# Design review: a minibinder against a Bacteroidota plasmid stabilization system protein

The target was a plasmid stabilization system protein from Bacteroidota, or possibly one domain of it.

Target sequence: MAFKVVIKPEAEQELLEALKWYDSKEINLGSELYFEISKLIDAIQENPNLFQKRYKDFRITFTKRFRYGIHYTLEKDIIYIHAILHTSQKSPK

Starting binder sequence: QSPRLRRFKEISFEYLQLLHELKEQFRQGQHHHHHEQQRRRQERQQKERRLRELMREFAKYPPELWREVHAEMERKFLEELRRQQQ

Structure prediction before any mutation:
């Protein structure tokens, strides 16, 4: 079954701000975060049930190096990415 | 300015342009049909390969150069982007 990915505006903004912040610290850090996030979203799209539900219908998976959590739900054939947050940040409401 | 600094500015500008394109594709791809998503994924992967090449090229330079020039390069890139979006 082919799944569609919809990235909600809040998650999009969180990613863009994280990438900008890491690039301001050192060359390539933003790019390395981009690659980890991109790979995880691709993995979620291939198998959205791979990670267990944590809270209501939300599932969370984490990048390895940067410790960002990708918070998503699966509703029928659409994957909604609700948040992309560093583990020291608050959970989505 | 030295040829080494000129080269670093050139690759920094390409890096910013490429990363912007990848971020834009990330935003725009969320509403496309499955077969279009697969084509866009292949296009993304080509840009990602180029980005990795630039990342390796940056390793040949002192990290201090990025901190010295990135604000200038970012400003120039944003000005160019505004001109294109018209």
């Amino acid at each position: 079954m082919a799944f569609k990915v919809v990235i909600k505006p809040e998650a999009e903004q969180e990613l863009l701000e994280a990438l900008k912040w890491y690039d301001s610290k050192e060359i390539n850090l933003g790019s390395e975060l981009y690659f980890e996030i991109s790979k995880l979203i691709d993995a979620i799209q291939e198998n959205p049930n791979l990670f267990q539900k944590r809270y209501k219908d939300f599932r969370i998976t984490f990048t390895k190096r940067f410790r960002y959590g990708i918070h998503y739900t699966l509703e029928k054939d659409i994957i909604y990415i609700h948040a992309i947050l560093h583990t020291s940040q608050k959970s989505p409401k | 300015q030295s040829p080494r600094l000129r080269r670093f500015k050139e690759i920094s500008f390409e890096y910013l342009q490429l990363l912007h394109e990848l971020k834009e594709q990330f935003r725009q791809g969320q509403h496309h049909h499955h077969h279009e998503q697969q084509r866009r994924r292949q296009e993304r992967q080509q840009k990602e390969r180029r980005l990795r090449e630039l990342m390796r090229e940056f390793a040949k330079y002192p990290p201090e150069l990025w901190r010295e020039v990135h604000a200038e390069m970012e400003r120039k890139f944003l000005e160019e982007l505004r001109r294109q979006q018209q």

All structures and outcomes here were predicted by a computational model, and none was tested experimentally.

## Helices 1 and 2 and their connecting loop

Round 1 made the binder mutations R27K and E48I in the starting design, which served as the first template, or best design so far. The modelled interaction got much weaker. In the template, Arg27 on helix 1 formed a salt bridge with target Glu12, while Glu48 on helix 2 hydrogen-bonded to target Tyr34 and Ser38. Isoleucine cannot make those hydrogen bonds, but the variant could not be placed reliably, and either mutation may have been responsible.

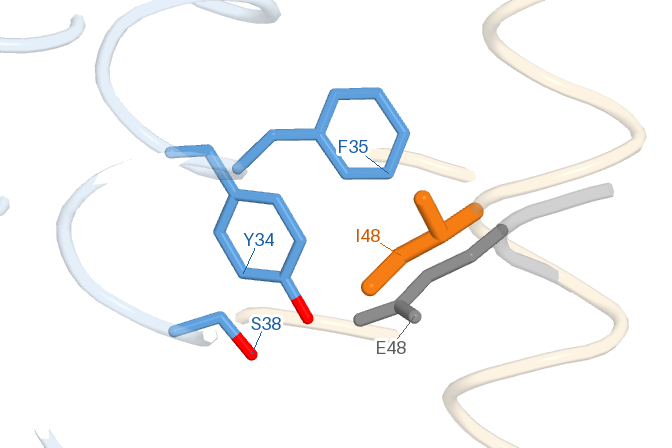
E48I overlaid on the template's pose, with the old side chain in gray, the new one in orange, and target Tyr34, Phe35 and Ser38 in blue. Throughout, dashed lines are the polar contacts of just the one model drawn; some don't hold up in repeat predictions, and the text doesn't count them.

Round 2 tried Y15I alone, and the variant was predicted to bind far worse. Binder Tyr15, on helix 1, had hydrogen-bonded to target Asp23 and Ser31. With isoleucine there, the model found no convincing arrangement, suggesting that this template relied on tyrosine's reach or hydroxyl group.

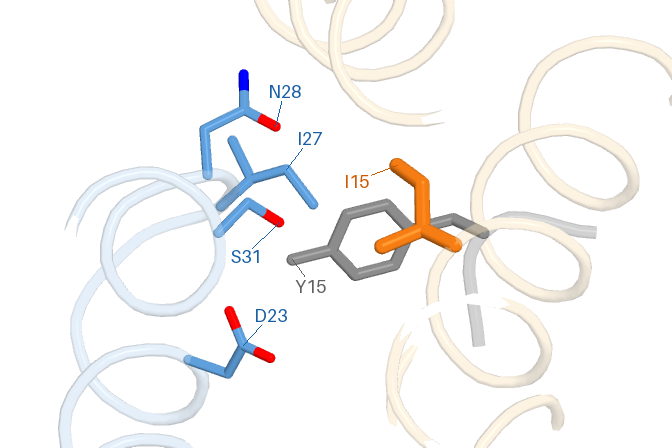
Y15I on the template's pose, beside target Asp23, Ile27, Asn28 and Ser31.

Q30S, in round 3, left predicted binding essentially unchanged. Serine rested against target Val6 as the binder's loop glutamine had, so the longer side chain appeared dispensable. The template kept Gln30.

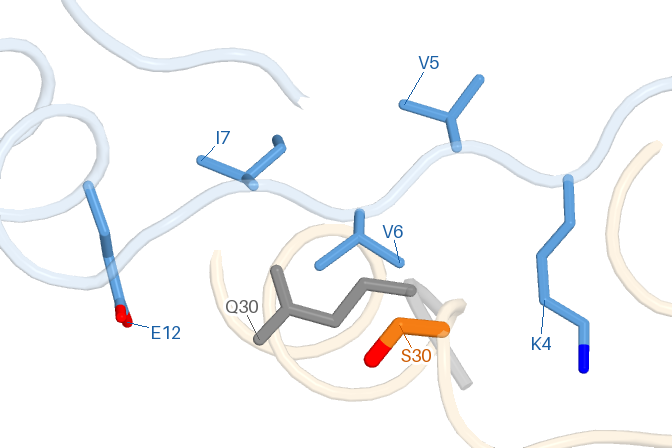
Q30S near target Val5, Val6 and Ile7.

Round 4 paired L22T with R52K and was predicted to destabilize the complex severely. Binder Leu22 had packed against target Tyr34, and binder Arg52 against target Phe35, close to the like charge of target Lys39. A smaller, more polar threonine might cover an aromatic ring poorly, but the variant had no dependable pose and the two effects could not be separated.

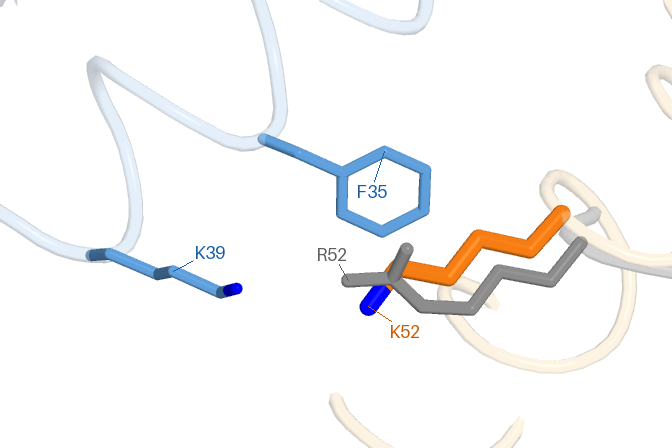
R52K on the template's pose, with target Phe35 and Lys39.

## Helix 3 and the target surface around Ile27

In round 5, W66Y was predicted to impair binding. Binder Trp66, on helix 3, had lain against target Ile27 and donated a hydrogen bond to the backbone of target Asp23. Tyrosine kept the packing but not the bond, and binder Tyr15 also lost its hold on Asp23. An aromatic ring alone apparently did not reproduce tryptophan's fit.

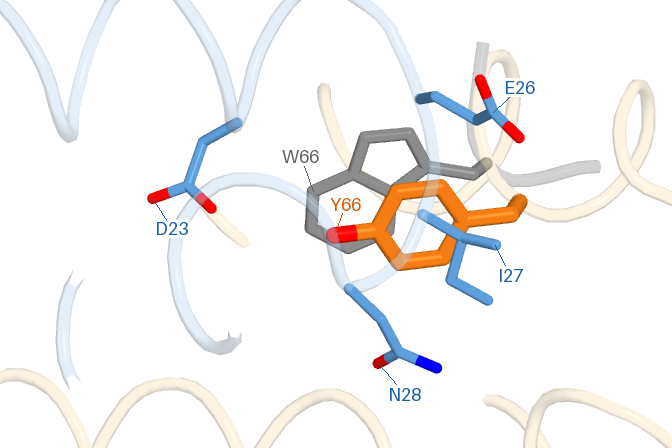
W66Y among target Asp23, Glu26, Ile27 and Asn28.

Round 6 combined R44P and E74F, giving a design far less likely to bind, by the model. Binder Arg44 had formed a salt bridge with target Asp42, whereas binder Glu74 on helix 3 only grazed target Lys20. No trustworthy pose emerged. Proline would remove the charge and could distort helix 2, although a cost from the new phenylalanine could not be excluded.

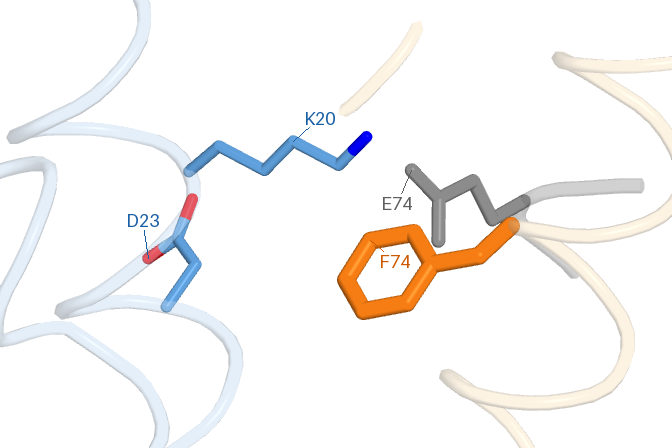
E74F on the template's pose, near target Lys20 and Asp23.

Round 7 brought Q30S together with W66Q, and the modelled interaction got stronger. Binder Ser30 traded packing against target Val6 for hydrogen bonds to target Gln45 and the backbone of Val5, including a backbone-to-backbone pairing. Binder Gln66 only brushed target Ile27, which binder His70 now packed against. Meanwhile, binder Tyr15 lost contact with target Asp23, and binder Met55 lost a backbone hydrogen bond to target Asn28.

Since Q30S alone had been neutral, the gain seemed to require W66Q, either by itself or with the serine. Both mutations entered the template.

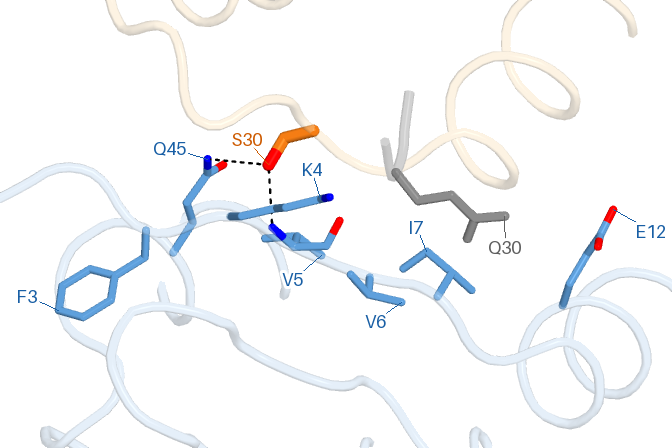
Q30S with target Lys4, Val5, Val6, Ile7 and Gln45.

Y15L and H70Q, in round 8, were predicted to impair binding greatly. Leucine could not keep the hydrogen bond from binder Tyr15 to target Ser31, and glutamine replaced the ring that had met target Ile27. Either loss could have mattered, and the model could not settle on a placement for the variant.

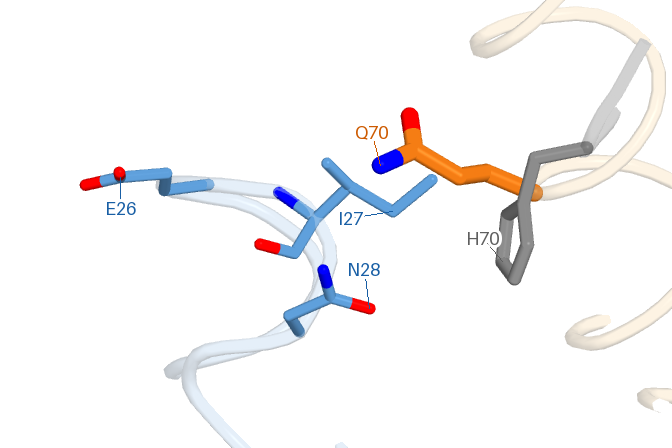
H70Q on the template's pose, beside target Glu26, Ile27 and Asn28.

Round 9 tested Q66N, which was predicted to bind worse. The shorter amide gave up glutamine's light touch on target Ile27, while binder Phe58 gained packing on that same residue. These small shifts did not clearly explain the decline.

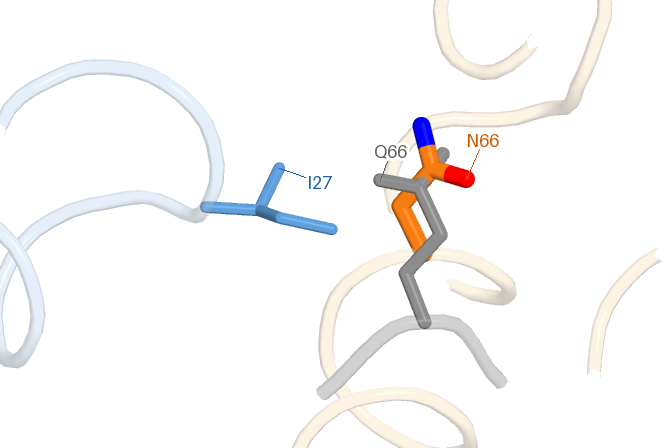
Q66N and target Ile27.

## The central face, around target Leu15, Ser31 and Phe35

Round 10 joined Y15L to R52V, and the modelled interaction became far weaker. The hydrogen bond from binder Tyr15 to target Ser31 was again removed, and valine probably lacked the reach that let binder Arg52 lie against target Phe35. With the pose uncertain, neither mutation could be singled out.

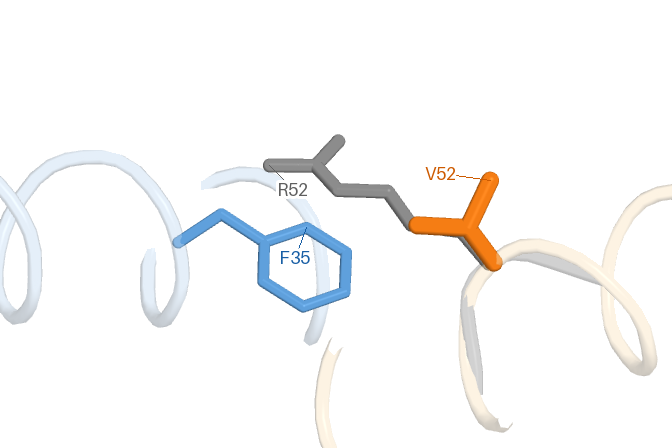
R52V on the template's pose, next to target Phe35.

The round 11 mutations, F26L and R41E, were predicted to destabilize the complex. Binder Phe26 had occupied a hydrophobic patch formed by target Ile7, Leu15, Ile41 and Ile84. Of these, leucine kept only Leu15, while also meeting target Tyr34. Binder Arg41 had made salt bridges with target Asp42 and Glu46 and a hydrogen bond to target Gln45, and glutamate instead put a negative charge beside Asp42.

Reduced packing and repulsion were both plausible costs. New contacts elsewhere, including a salt bridge from binder Lys23 to target Asp23, did not compensate.

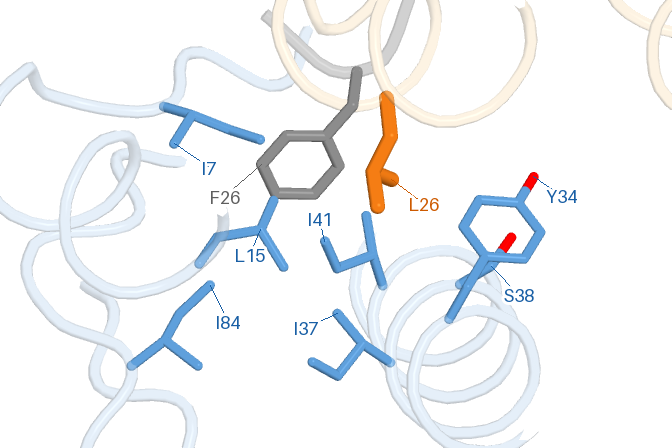
F26L amid target Ile7, Leu15, Tyr34, Ile41 and Ile84.

Round 12 introduced L19Q and Q25M and was predicted to improve binding. On helix 1, binder Leu19 had scarcely reached target Ser31, whereas glutamine hydrogen-bonded to it. Binder position 25 made no lasting target contact before or after. Binder Tyr15 gained a hydrogen bond to the backbone of target Ile27, and binder Phe58 packed against that residue.

A polar partner for Ser31 was the most visible explanation, but an indirect effect of Met25 remained possible. Both mutations were carried forward.

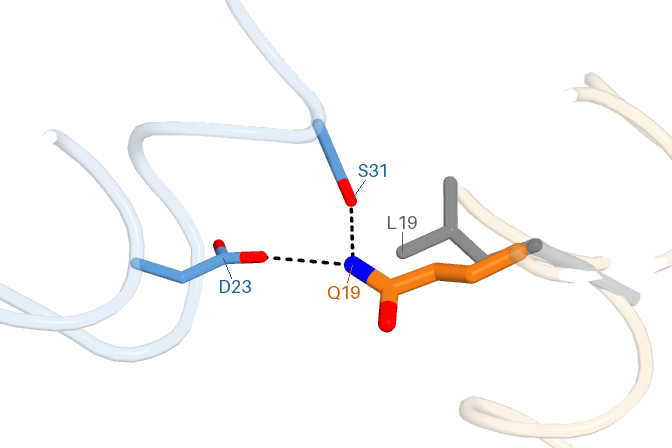
L19Q beside target Asp23 and Ser31.

With F26E in round 13, the design became much less likely to bind, by the model. The mutation replaced the ring lying against target Ile7, Leu15, Ile41 and Ile84 with a carboxylate, and no reliable complex was found. Burying a charge among such side chains is costly, and the result supported a preference for a large hydrophobic residue here.

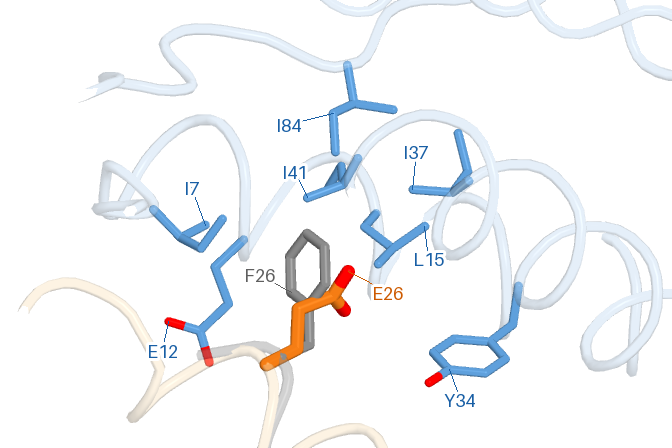
F26E on the template's pose, with target Ile7, Leu15, Ile41 and Ile84.

## The target stretch from Asn28 to Asp42

Round 14 made Y15L and R44N, and predicted binding fell sharply. Binder Tyr15 had hydrogen-bonded to target Ser31 and the Ile27 backbone, but leucine merely skimmed target Asn28. Binder Arg44 had engaged target Ser38 and Asp42, and the shorter, neutral asparagine held neither. Binder Ser30 also lost its hydrogen bonds to target Val5 and Gln45, so the disturbance extended beyond the mutated sites.

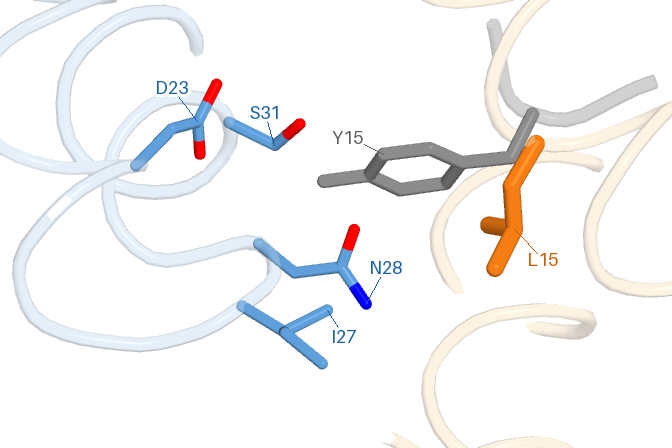
Y15L near target Asp23, Ile27, Asn28 and Ser31.

In round 15, L22A with R44G was predicted to destabilize the complex greatly. Alanine removed most of the side chain covering target Tyr34, while glycine removed the partner of target Ser38 and Asp42 and may have loosened helix 2. The variant could not be positioned with confidence, and each mutation's share remained unknown.

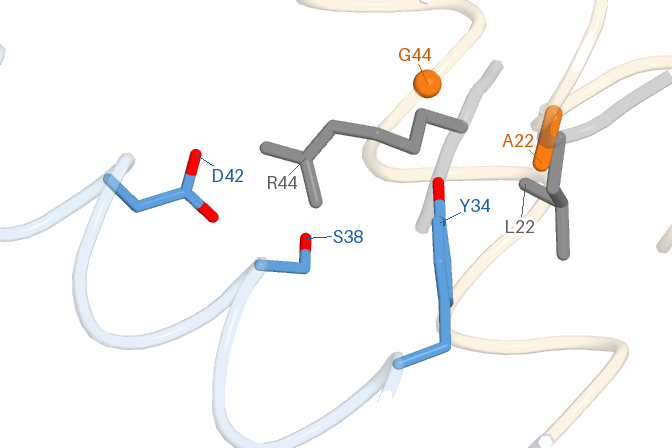
R44G and L22A on the template's pose, with target Tyr34, Ser38 and Asp42.

Round 16 applied Y15I to the current template, and the variant was predicted to bind better. Isoleucine gave up tyrosine's hydrogen bonds and only lightly touched target Asn28, but binder Gln19 gained a hydrogen bond to Asn28. Binder Phe26 exchanged packing on target Ile41 for Glu12, binder Arg27 gained packing on target Leu16, and binder Ser30 lost its bonds to target Val5.

The same mutation had greatly weakened the modelled interaction in round 2. One reading is that Gln19 had since taken over the polar role at target Ser31, making tyrosine dispensable, although the two templates also differed elsewhere. Y15I was kept.

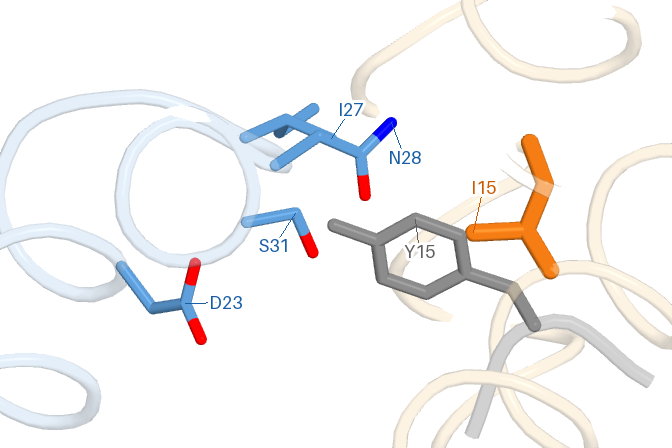
Y15I with target Asp23, Ile27, Asn28 and Ser31.

## The interface as a whole

The best design came from round 16 and carried Y15I, L19Q, Q25M, Q30S and W66Q. It was predicted to bind far better than the start, with a confidently modelled interface.

Final binder sequence: QSPRLRRFKEISFEILQLQHELKEMFRQGSHHHHHEQQRRRQERQQKERRLRELMREFAKYPPELQREVHAEMERKFLEELRRQQQ

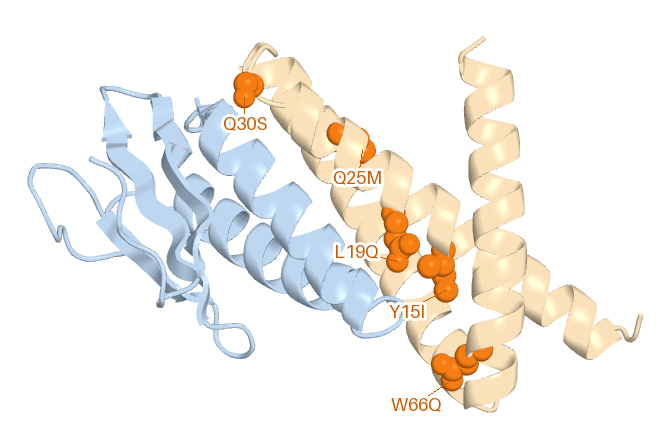
The final complex, with the target in pale blue, the binder in pale orange, and side chains that differ from the start as orange spheres.

On helix 1, the predictions favored a large hydrophobic residue at binder position 26, against target Ile7 and Leu15, and a hydrogen-bonding partner for target Ser31, ultimately binder Gln19. Isoleucine at binder position 15 was favored only in the template containing Gln19. Serine at binder position 30 worked alongside glutamine at 66, with binder Phe58 and His70 covering target Ile27.

Evidence for the other mutated contacts came from pairs and was less certain. It favored keeping binder Leu22 against target Tyr34, long positive side chains at binder positions 41 and 44 facing the acidic patch of target Asp42 and Glu46, binder Glu48 bonding to target Tyr34 and Ser38, and binder Arg52 along target Phe35.

The predictions argued against a negative charge at binder position 26, Tyr or Asn at 66, and leaving target Ser31 without a polar partner. With the caution due to paired mutations, they also disfavored Leu at binder position 15, small side chains at 22, charge reversal at 41, and Pro, Gly or Asn at 44.